# Nanobody mutations at a helical site on a glycosyltransferase-like protein

A single lysine stands beside a largely hydrophobic patch of helices and an adjoining aromatic loop. This site belongs to the target, a glycosyltransferase subfamily 4-like N-terminal domain-containing protein from an Acidobacteriota bacterium. The binder is a nanobody (VHH). All structures and effects on binding described here are computed, not measured.

Target sequence: MKPCVLHLVDSFHQGGTERQALQLVRLLHEAGEYRVRMACLSGEGALRYEAERLELGEIPGFPLKSFYDANAVKQLRRLVHFIRAEEIELIHTHDFYTNIFGMTAAKLARTRHEKSSPFITDWIRRA

Starting nanobody sequence: QVQLQESGGGLVQPGGSLRLSCAASGTTFRFNLMGWYRQAPGKERELVASIFIFDVANYAESVEGRFTISRDNVKNTLYLQMNSLKPEDTAMYYCRDFKTDSWGQGTQVTVSS

The predicted pose of the binder on its target:
């Protein structure tokens, strides 16, 4: 089975980071070497439509108001479940706080078993 | 206001170990995102380790496997255990509380023969 890569974005608002993330997702999907999924911390933004046109499956949201409240723990558990269910092997993020959230979830998801994945640029960490 | 005080730096031979401490006052940081940064002469400050909720840690690739971040919530103290030290680990080390955007004054680590 192809290894699965998750691109976790903060939002779909137009910016250099968000557009760069979509370009990478499209290229990885077209290359066919990986299963590619997307998820977001906010479903808002004009680029959402372009992401949906890639037909990668549903794009789950994990909305946060703060890193330090009960909702953050709820969303973290939801992301851990998603990582396990989809057998995500690599998480790619493009900003610091999204990386902290994604990597925390990835490490929690791996407490029972480990997988190795290729390293890819920016804020990429093994899942 | 949160105040952070680093300690535990010093001179050590390659292959040696040091444990840095960061004592926090003015807050309890049990659930805060905390980190250790370092800055070598002529280089930009870089994050080397972070710790977040449930004490989940993340490390820069250059230190993974050698450094361990931890905290003692009773003593309100953040730690960085540094093993297998290399000359390139020579830097001023700073702790940071990301929630309050607070920094310590730093502690010098020097690794040389």

Residues are numbered sequentially along each chain, without an antibody numbering scheme. In the starting model, the nanobody's second binding loop, CDR2, lies across the target helices and forms hydrogen bonds to that lysine, Lys107. CDR1 and CDR3 meet the target's aromatic residues Tyr68, Phe96 and Tyr97. Each candidate adds one mutation to the current lead, which at first is the starting design.

## Around target Lys107 and Tyr68

Ala57Ile, in CDR2, is predicted to be very harmful. Binder Ala57 forms a hydrogen bond to target Lys107 through its backbone, but with isoleucine here the nanobody cannot be placed reliably on the target. Isoleucine branches right next to the main chain, so it may crowd or distort the segment that presents this bond. Ala57 stays.

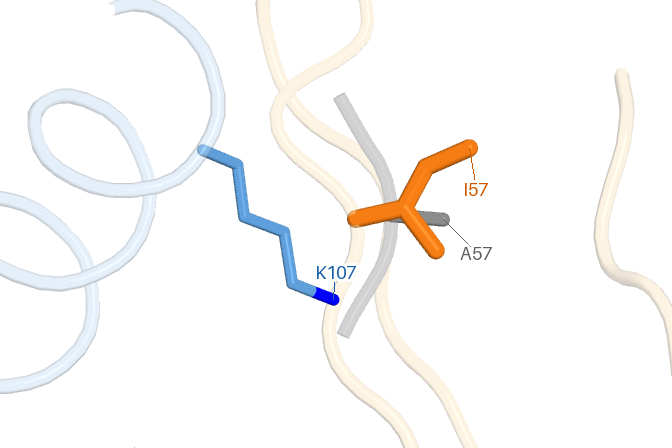
Ala57Ile is laid onto the earlier design's pose beside target Lys107, with the old side chain in gray, the new one in orange and the target in blue. The close-ups each come from a single predicted structure, whose polar contacts are dashed; some don't hold up in repeat predictions, and the text doesn't count them.

Phe31Arg, in CDR1, is predicted to stabilize the complex. The phenylalanine only grazes target Tyr68, and the arginine does the same, while elsewhere binder Ile53 comes into contact with target Val73. A flexible, charged side chain may suit this peripheral position better than a hydrophobic ring with little to cover, although the local contacts do not establish that. The candidate becomes the current lead.

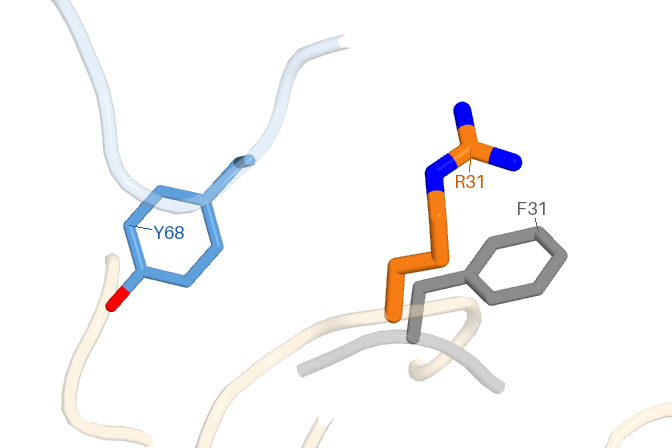
The binder's Phe31Arg mutation is shown with target Tyr68.

Asn58Phe, in CDR2, is predicted to be harmless but to bring no gain. Binder Asn58 touches target Met103 and forms a hydrogen bond to Lys107. Phenylalanine gives up the bond and lies against target Ile100, Met103, Thr104 and Lys107, while binder Phe52 picks up contact with target Tyr68. The broader nonpolar contact plausibly offsets the lost polar one. The current lead keeps Asn58.

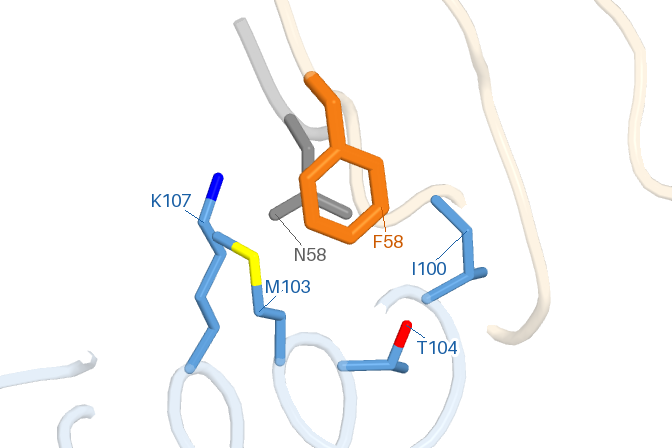
Asn58Phe appears among target Ile100, Met103, Thr104 and Lys107.

With Ala57Pro, the candidate is expected to bind about as well as the current lead. The backbone hydrogen bond to target Lys107 survives, which is chemically reasonable because proline retains the carbonyl oxygen that can accept a bond from lysine. Set beside the isoleucine result, this suggests that position 57 accommodates compact residues that leave the backbone in place. The mutation is not carried forward.

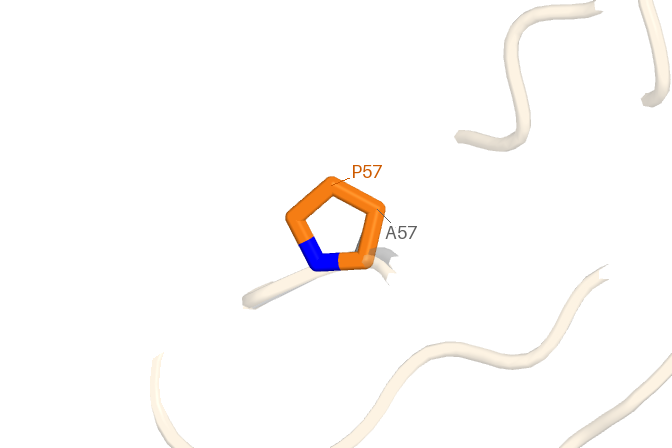
Ala57Pro is shown alone, with no target residue near enough to be drawn.

Val56Thr, also in CDR2, is predicted to destabilize the complex. Binder Val56 rests against target Thr104, Lys107 and Leu108, and threonine no longer reaches Leu108. Binder Ile53 and Phe54 also lose target Val73, although binder Asn32 gains contact with target Tyr68. Threonine has nearly the shape of valine, with a hydroxyl in place of a methyl group, so the likely problem is polarity beside a hydrophobic surface. Val56 is retained.

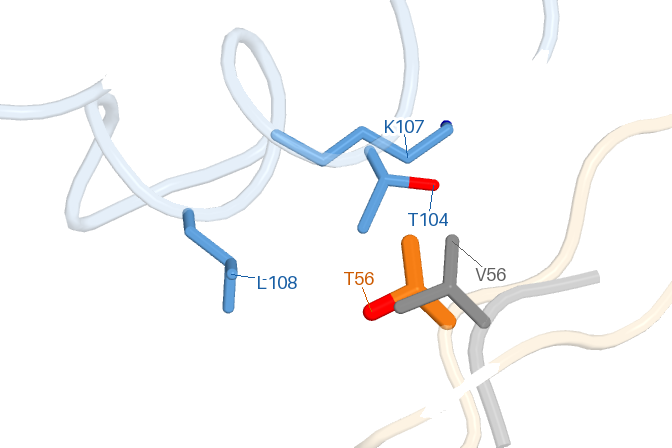
Val56Thr is drawn with target Thr104, Lys107 and Leu108.

## The target loop and its neighboring helices

Phe52Tyr, in CDR2, is predicted to be helpful. The ring keeps its contacts with target Phe67, Ile100 and Thr104, and tyrosine adds a hydrogen bond to the backbone of Phe67. Binder Arg31 also engages the target loop more closely, lying against Tyr68 and Asp69 and forming a hydrogen bond to the Tyr68 backbone. The added hydroxyl appears to find a polar partner without sacrificing the aromatic fit. This candidate, carrying Arg31 and Tyr52, is now the current lead.

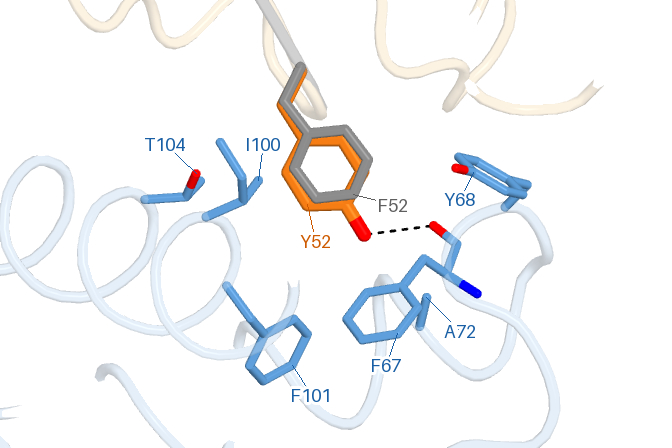
Phe52Tyr is shown with target Phe67, Tyr68, Ala72, Ile100, Phe101 and Thr104.

The CDR3 mutation Lys99Leu is expected to give a much weaker binder. Both lysine and leucine touch target Tyr68, so the visible losses lie elsewhere: binder Arg31 parts from target Ala70 and Val73, and binder Leu33 from target Tyr97. A branched, nonpolar side chain may change how the nanobody sits around Tyr68, at the expense of CDR1. The current lead is unchanged.

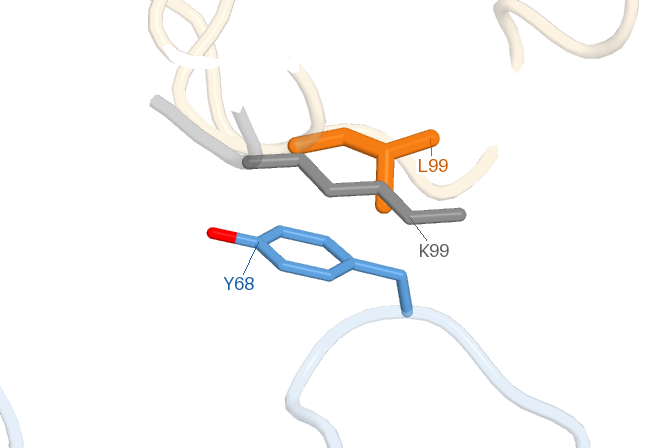
Lys99Leu appears next to target Tyr68.

Leu33Ile, in CDR1, is predicted to destabilize the complex severely. Binder Leu33 spans target Phe96, Tyr97 and Ile100, whereas isoleucine keeps only Ile100 and the nanobody shifts on the target. These side chains have the same composition and similar hydrophobicity, which points to shape as the cause. Moving the branch toward the backbone probably spoils the fit against the target's aromatic rings. Leu33 remains.

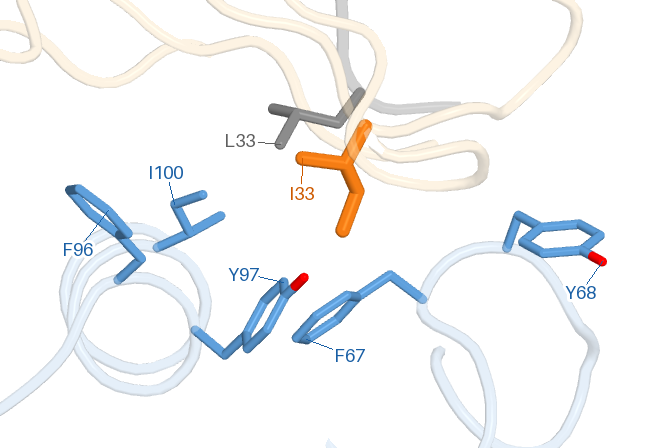
Leu33Ile is drawn with target Phe67, Tyr68, Phe96, Tyr97 and Ile100.

The candidate with Ile53Leu, in CDR2, is expected to be a stronger binder. The old and new side chains both meet target Ala72, Val73 and Leu76, so the contacts alone do not explain the gain. Leucine may fit this nonpolar helix face more comfortably or put less strain on the binder loop. Leu53 joins Arg31 and Tyr52 in the current lead.

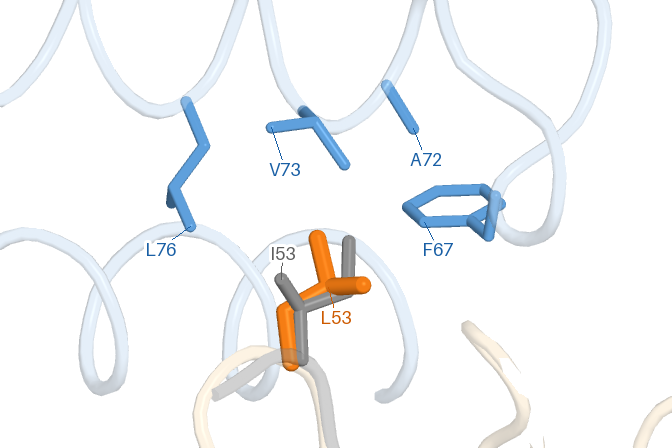
Ile53Leu is shown near target Phe67, Ala72, Val73 and Leu76.

Lys99Glu, a charge reversal in CDR3, is predicted to be harmful. Glutamate touches target Tyr68 as lysine does, leaving no obvious explanation in the contacts. Both replacements tried here remove a long, positively charged side chain, which may suit the face of the tyrosine ring or the acidic Asp69 in the same target loop. Lys99 is kept.

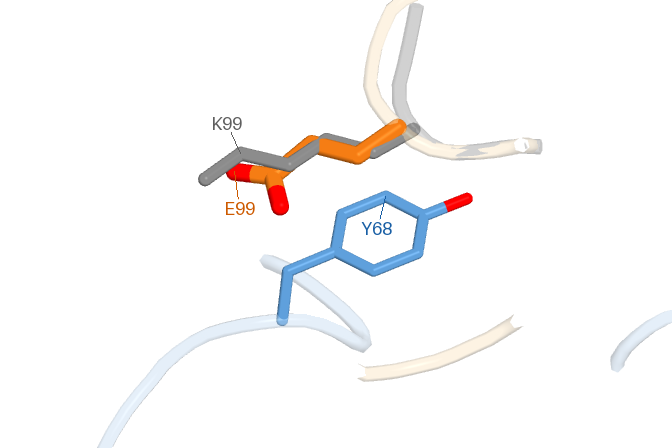
Lys99Glu is drawn beside target Tyr68.

## The surface around target Ile100 and Thr104

Asn58Asp, in CDR2, is predicted to be highly harmful. The current lead has a hydrogen bond from binder Asn58 to target Lys107, while the candidate yields no dependable model of the complex. Aspartate might look like a natural partner for lysine, but a charged group is costly to remove from water near a hydrophobic surface. That cost could explain why uncharged phenylalanine is tolerated here and aspartate is not. The mutation is dropped.

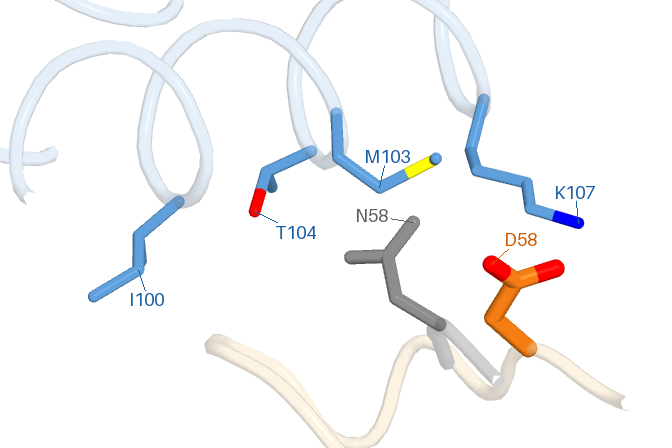
Asn58Asp appears with target Ile100, Met103, Thr104 and Lys107.

Tyr52Phe, which restores the starting residue, is expected to make the nanobody a weaker binder. The ring still meets target Phe67, Ile100 and Thr104, but it loses the hydrogen bond to the Phe67 backbone and the contact with Phe101. Binder Arg31 also withdraws from target Tyr68, Asp69 and Ala70. The reversal supports the inference that the hydroxyl helps seat both CDR2 and CDR1 against the target loop. Tyr52 stays in the current lead.

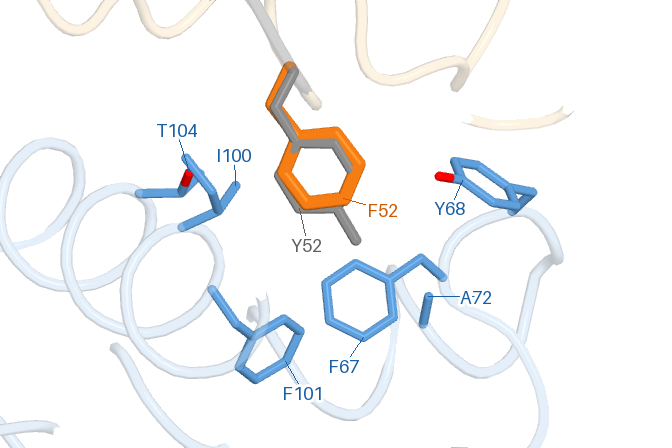
Tyr52Phe is drawn among target Phe67, Tyr68, Ala72, Ile100, Phe101 and Thr104.

Tyr52Ala is predicted to destabilize the complex greatly. Alanine removes both the hydroxyl that bonds to the target backbone and the ring that lies against target Phe67, Ile100, Phe101 and Thr104. No trustworthy binding arrangement emerges, presumably because a methyl group cannot fill the space between the target's loop and helix. The candidate is set aside.

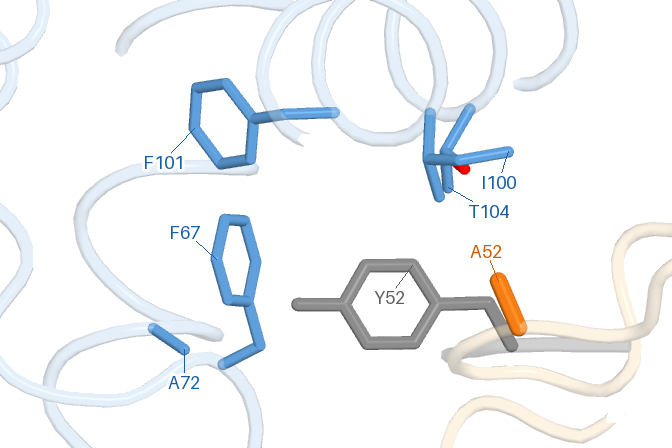
Tyr52Ala is shown with target Phe67, Ala72, Ile100, Phe101 and Thr104.

A much weaker binder is expected from Tyr52Thr. Threonine has a hydroxyl, but it sits close to the main chain and probably cannot reach the backbone of target Phe67. There is also no ring to cover target Ile100 and Phe101, and the nanobody's placement becomes uncertain. A hydroxyl seems useful here only when held at the appropriate distance, and the current lead keeps tyrosine.

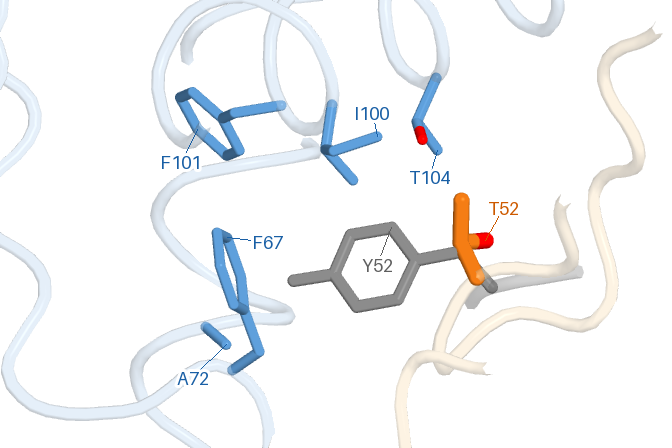
Tyr52Thr appears alongside target Phe67, Ala72, Ile100, Phe101 and Thr104.

## Across the hydrophobic face of the helices

Val56Tyr, in CDR2, is predicted to be very harmful. Valine fits against target Thr104, Lys107 and Leu108, whereas the tyrosine candidate has no well-defined bound position. The large ring may simply lack room against the helix. Together with the threonine result, this suggests that position 56 needs a side chain that is both small and nonpolar. Val56 remains in place.

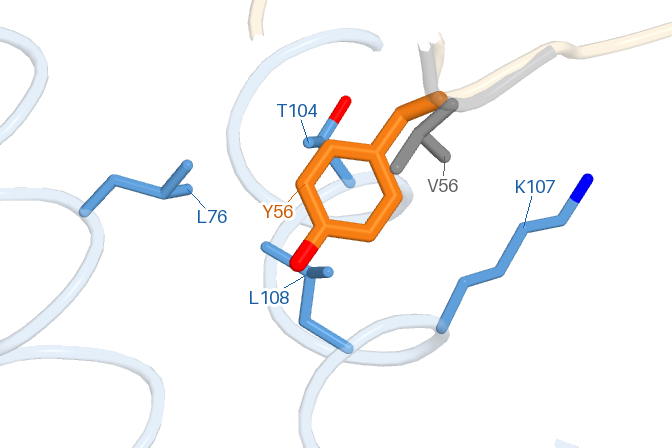
Val56Tyr is laid onto the earlier design's pose, with target Leu76, Thr104, Lys107 and Leu108.

Phe54Trp, in the same binder loop, is predicted to destabilize the complex sharply. Binder Phe54 bridges target Val73 and Leu76 on one side and Leu108 on the other. With tryptophan, the complex cannot be modelled with confidence. Its larger ring system may overfill this space, although one substitution cannot separate the effect of size from that of the added polar NH group. The current lead retains Phe54.

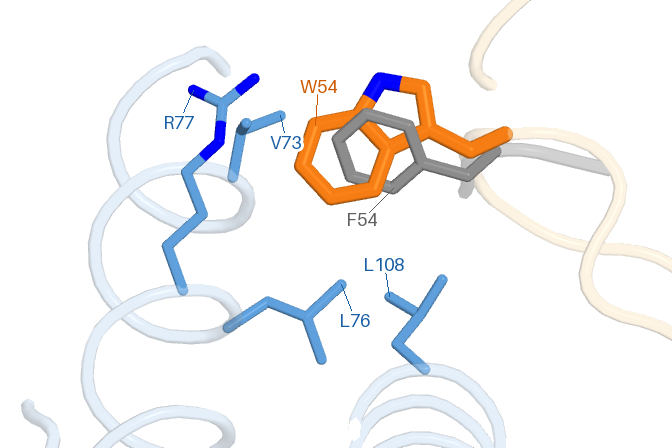
Phe54Trp is overlaid on the earlier design's pose, with target Val73, Leu76, Arg77 and Leu108.

With Leu33Lys in CDR1, the nanobody is expected to be a far weaker binder. In the current lead, Leu33 lies against target Tyr97 and Ile100, and the lysine candidate finds no reliable seat on the target. Lysine loses the branched shape of leucine and would probably bring a charge into nonpolar surroundings. As with isoleucine, the result suggests a closely fitted position, and Leu33 is kept.

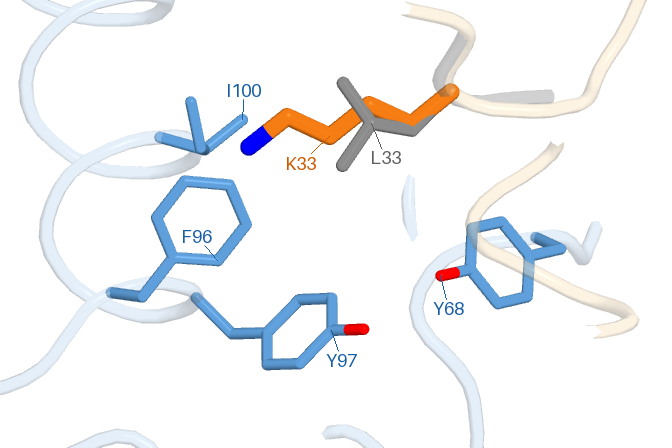
Leu33Lys is placed on the earlier design's pose, with target Tyr68, Phe96, Tyr97 and Ile100.

Tyr52Met, in CDR2, is predicted to be severely harmful. Methionine is hydrophobic and fairly long, but it lacks the flat ring that meets target Phe67, Ile100, Phe101 and Thr104, as well as the hydroxyl that bonds to the Phe67 backbone. The modelling does not settle on a credible complex. Every nonaromatic replacement tried here fares worse than phenylalanine, which implies that the ring provides the basic fit and the hydroxyl refines it. The mutation is not adopted.

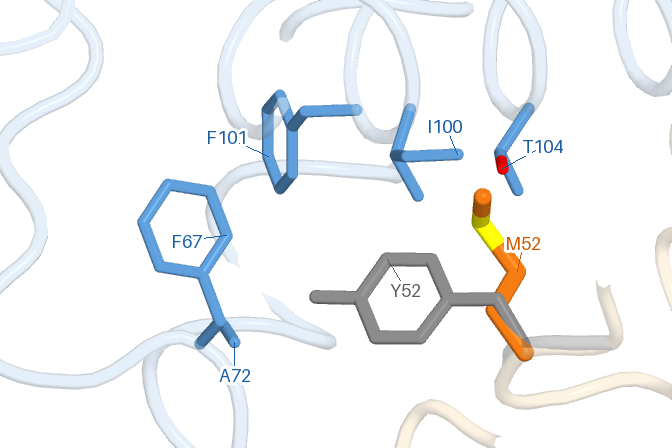
Tyr52Met is drawn with target Phe67, Ala72, Ile100, Phe101 and Thr104.

## The whole interface

The best design overall carries Phe31Arg, Phe52Tyr and Ile53Leu. It is expected to be a much stronger binder than the starting nanobody, and its interface is modelled with confidence.

Final nanobody sequence: QVQLQESGGGLVQPGGSLRLSCAASGTTFRRNLMGWYRQAPGKERELVASIYLFDVANYAESVEGRFTISRDNVKNTLYLQMNSLKPEDTAMYYCRDFKTDSWGQGTQVTVSS

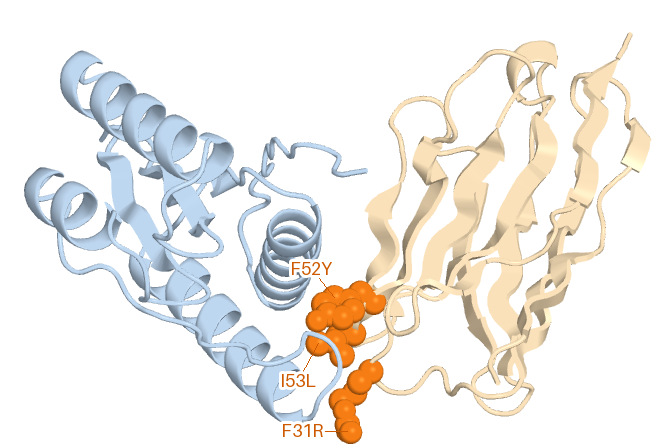
The whole final complex is shown with the target in pale blue, the binder in pale orange and the side chains that differ from the start as orange spheres.

The predictions favor a binder whose CDR2 fits the target's hydrophobic helices closely and makes hydrogen bonds at their edges. Binder position 52 calls for an aromatic ring, preferably tyrosine, whose hydroxyl can reach the backbone of target Phe67. Leucine at 53, phenylalanine at 54 and a small nonpolar valine at 56 together cover target Ala72, Val73, Leu76, Thr104 and Leu108. Target Lys107 is best met by the backbone of a compact residue at 57, alanine or proline, and by an uncharged residue at 58, where asparagine and phenylalanine perform about equally.

Outside CDR2, the predictions favor arginine over phenylalanine at binder position 31 along the target loop, leucine at 33 against target Tyr97 and Ile100, and lysine at 99 beside target Tyr68. Binder framework Leu47 touches target Phe96, and binder Phe98 meets target Phe96 and Tyr97, but neither position is varied, so their preferences remain open.

The changes to avoid, on these predictions, are loss of the ring at 52, extra bulk at 54 or 56, added polarity at 56, and isoleucine at 33 or 57. Lysine at 33, aspartate at 58, and leucine or glutamate at 99 are also disfavored. Chemical similarity alone is a poor guide on this surface, where even the choice between leucine and isoleucine changes predicted binding.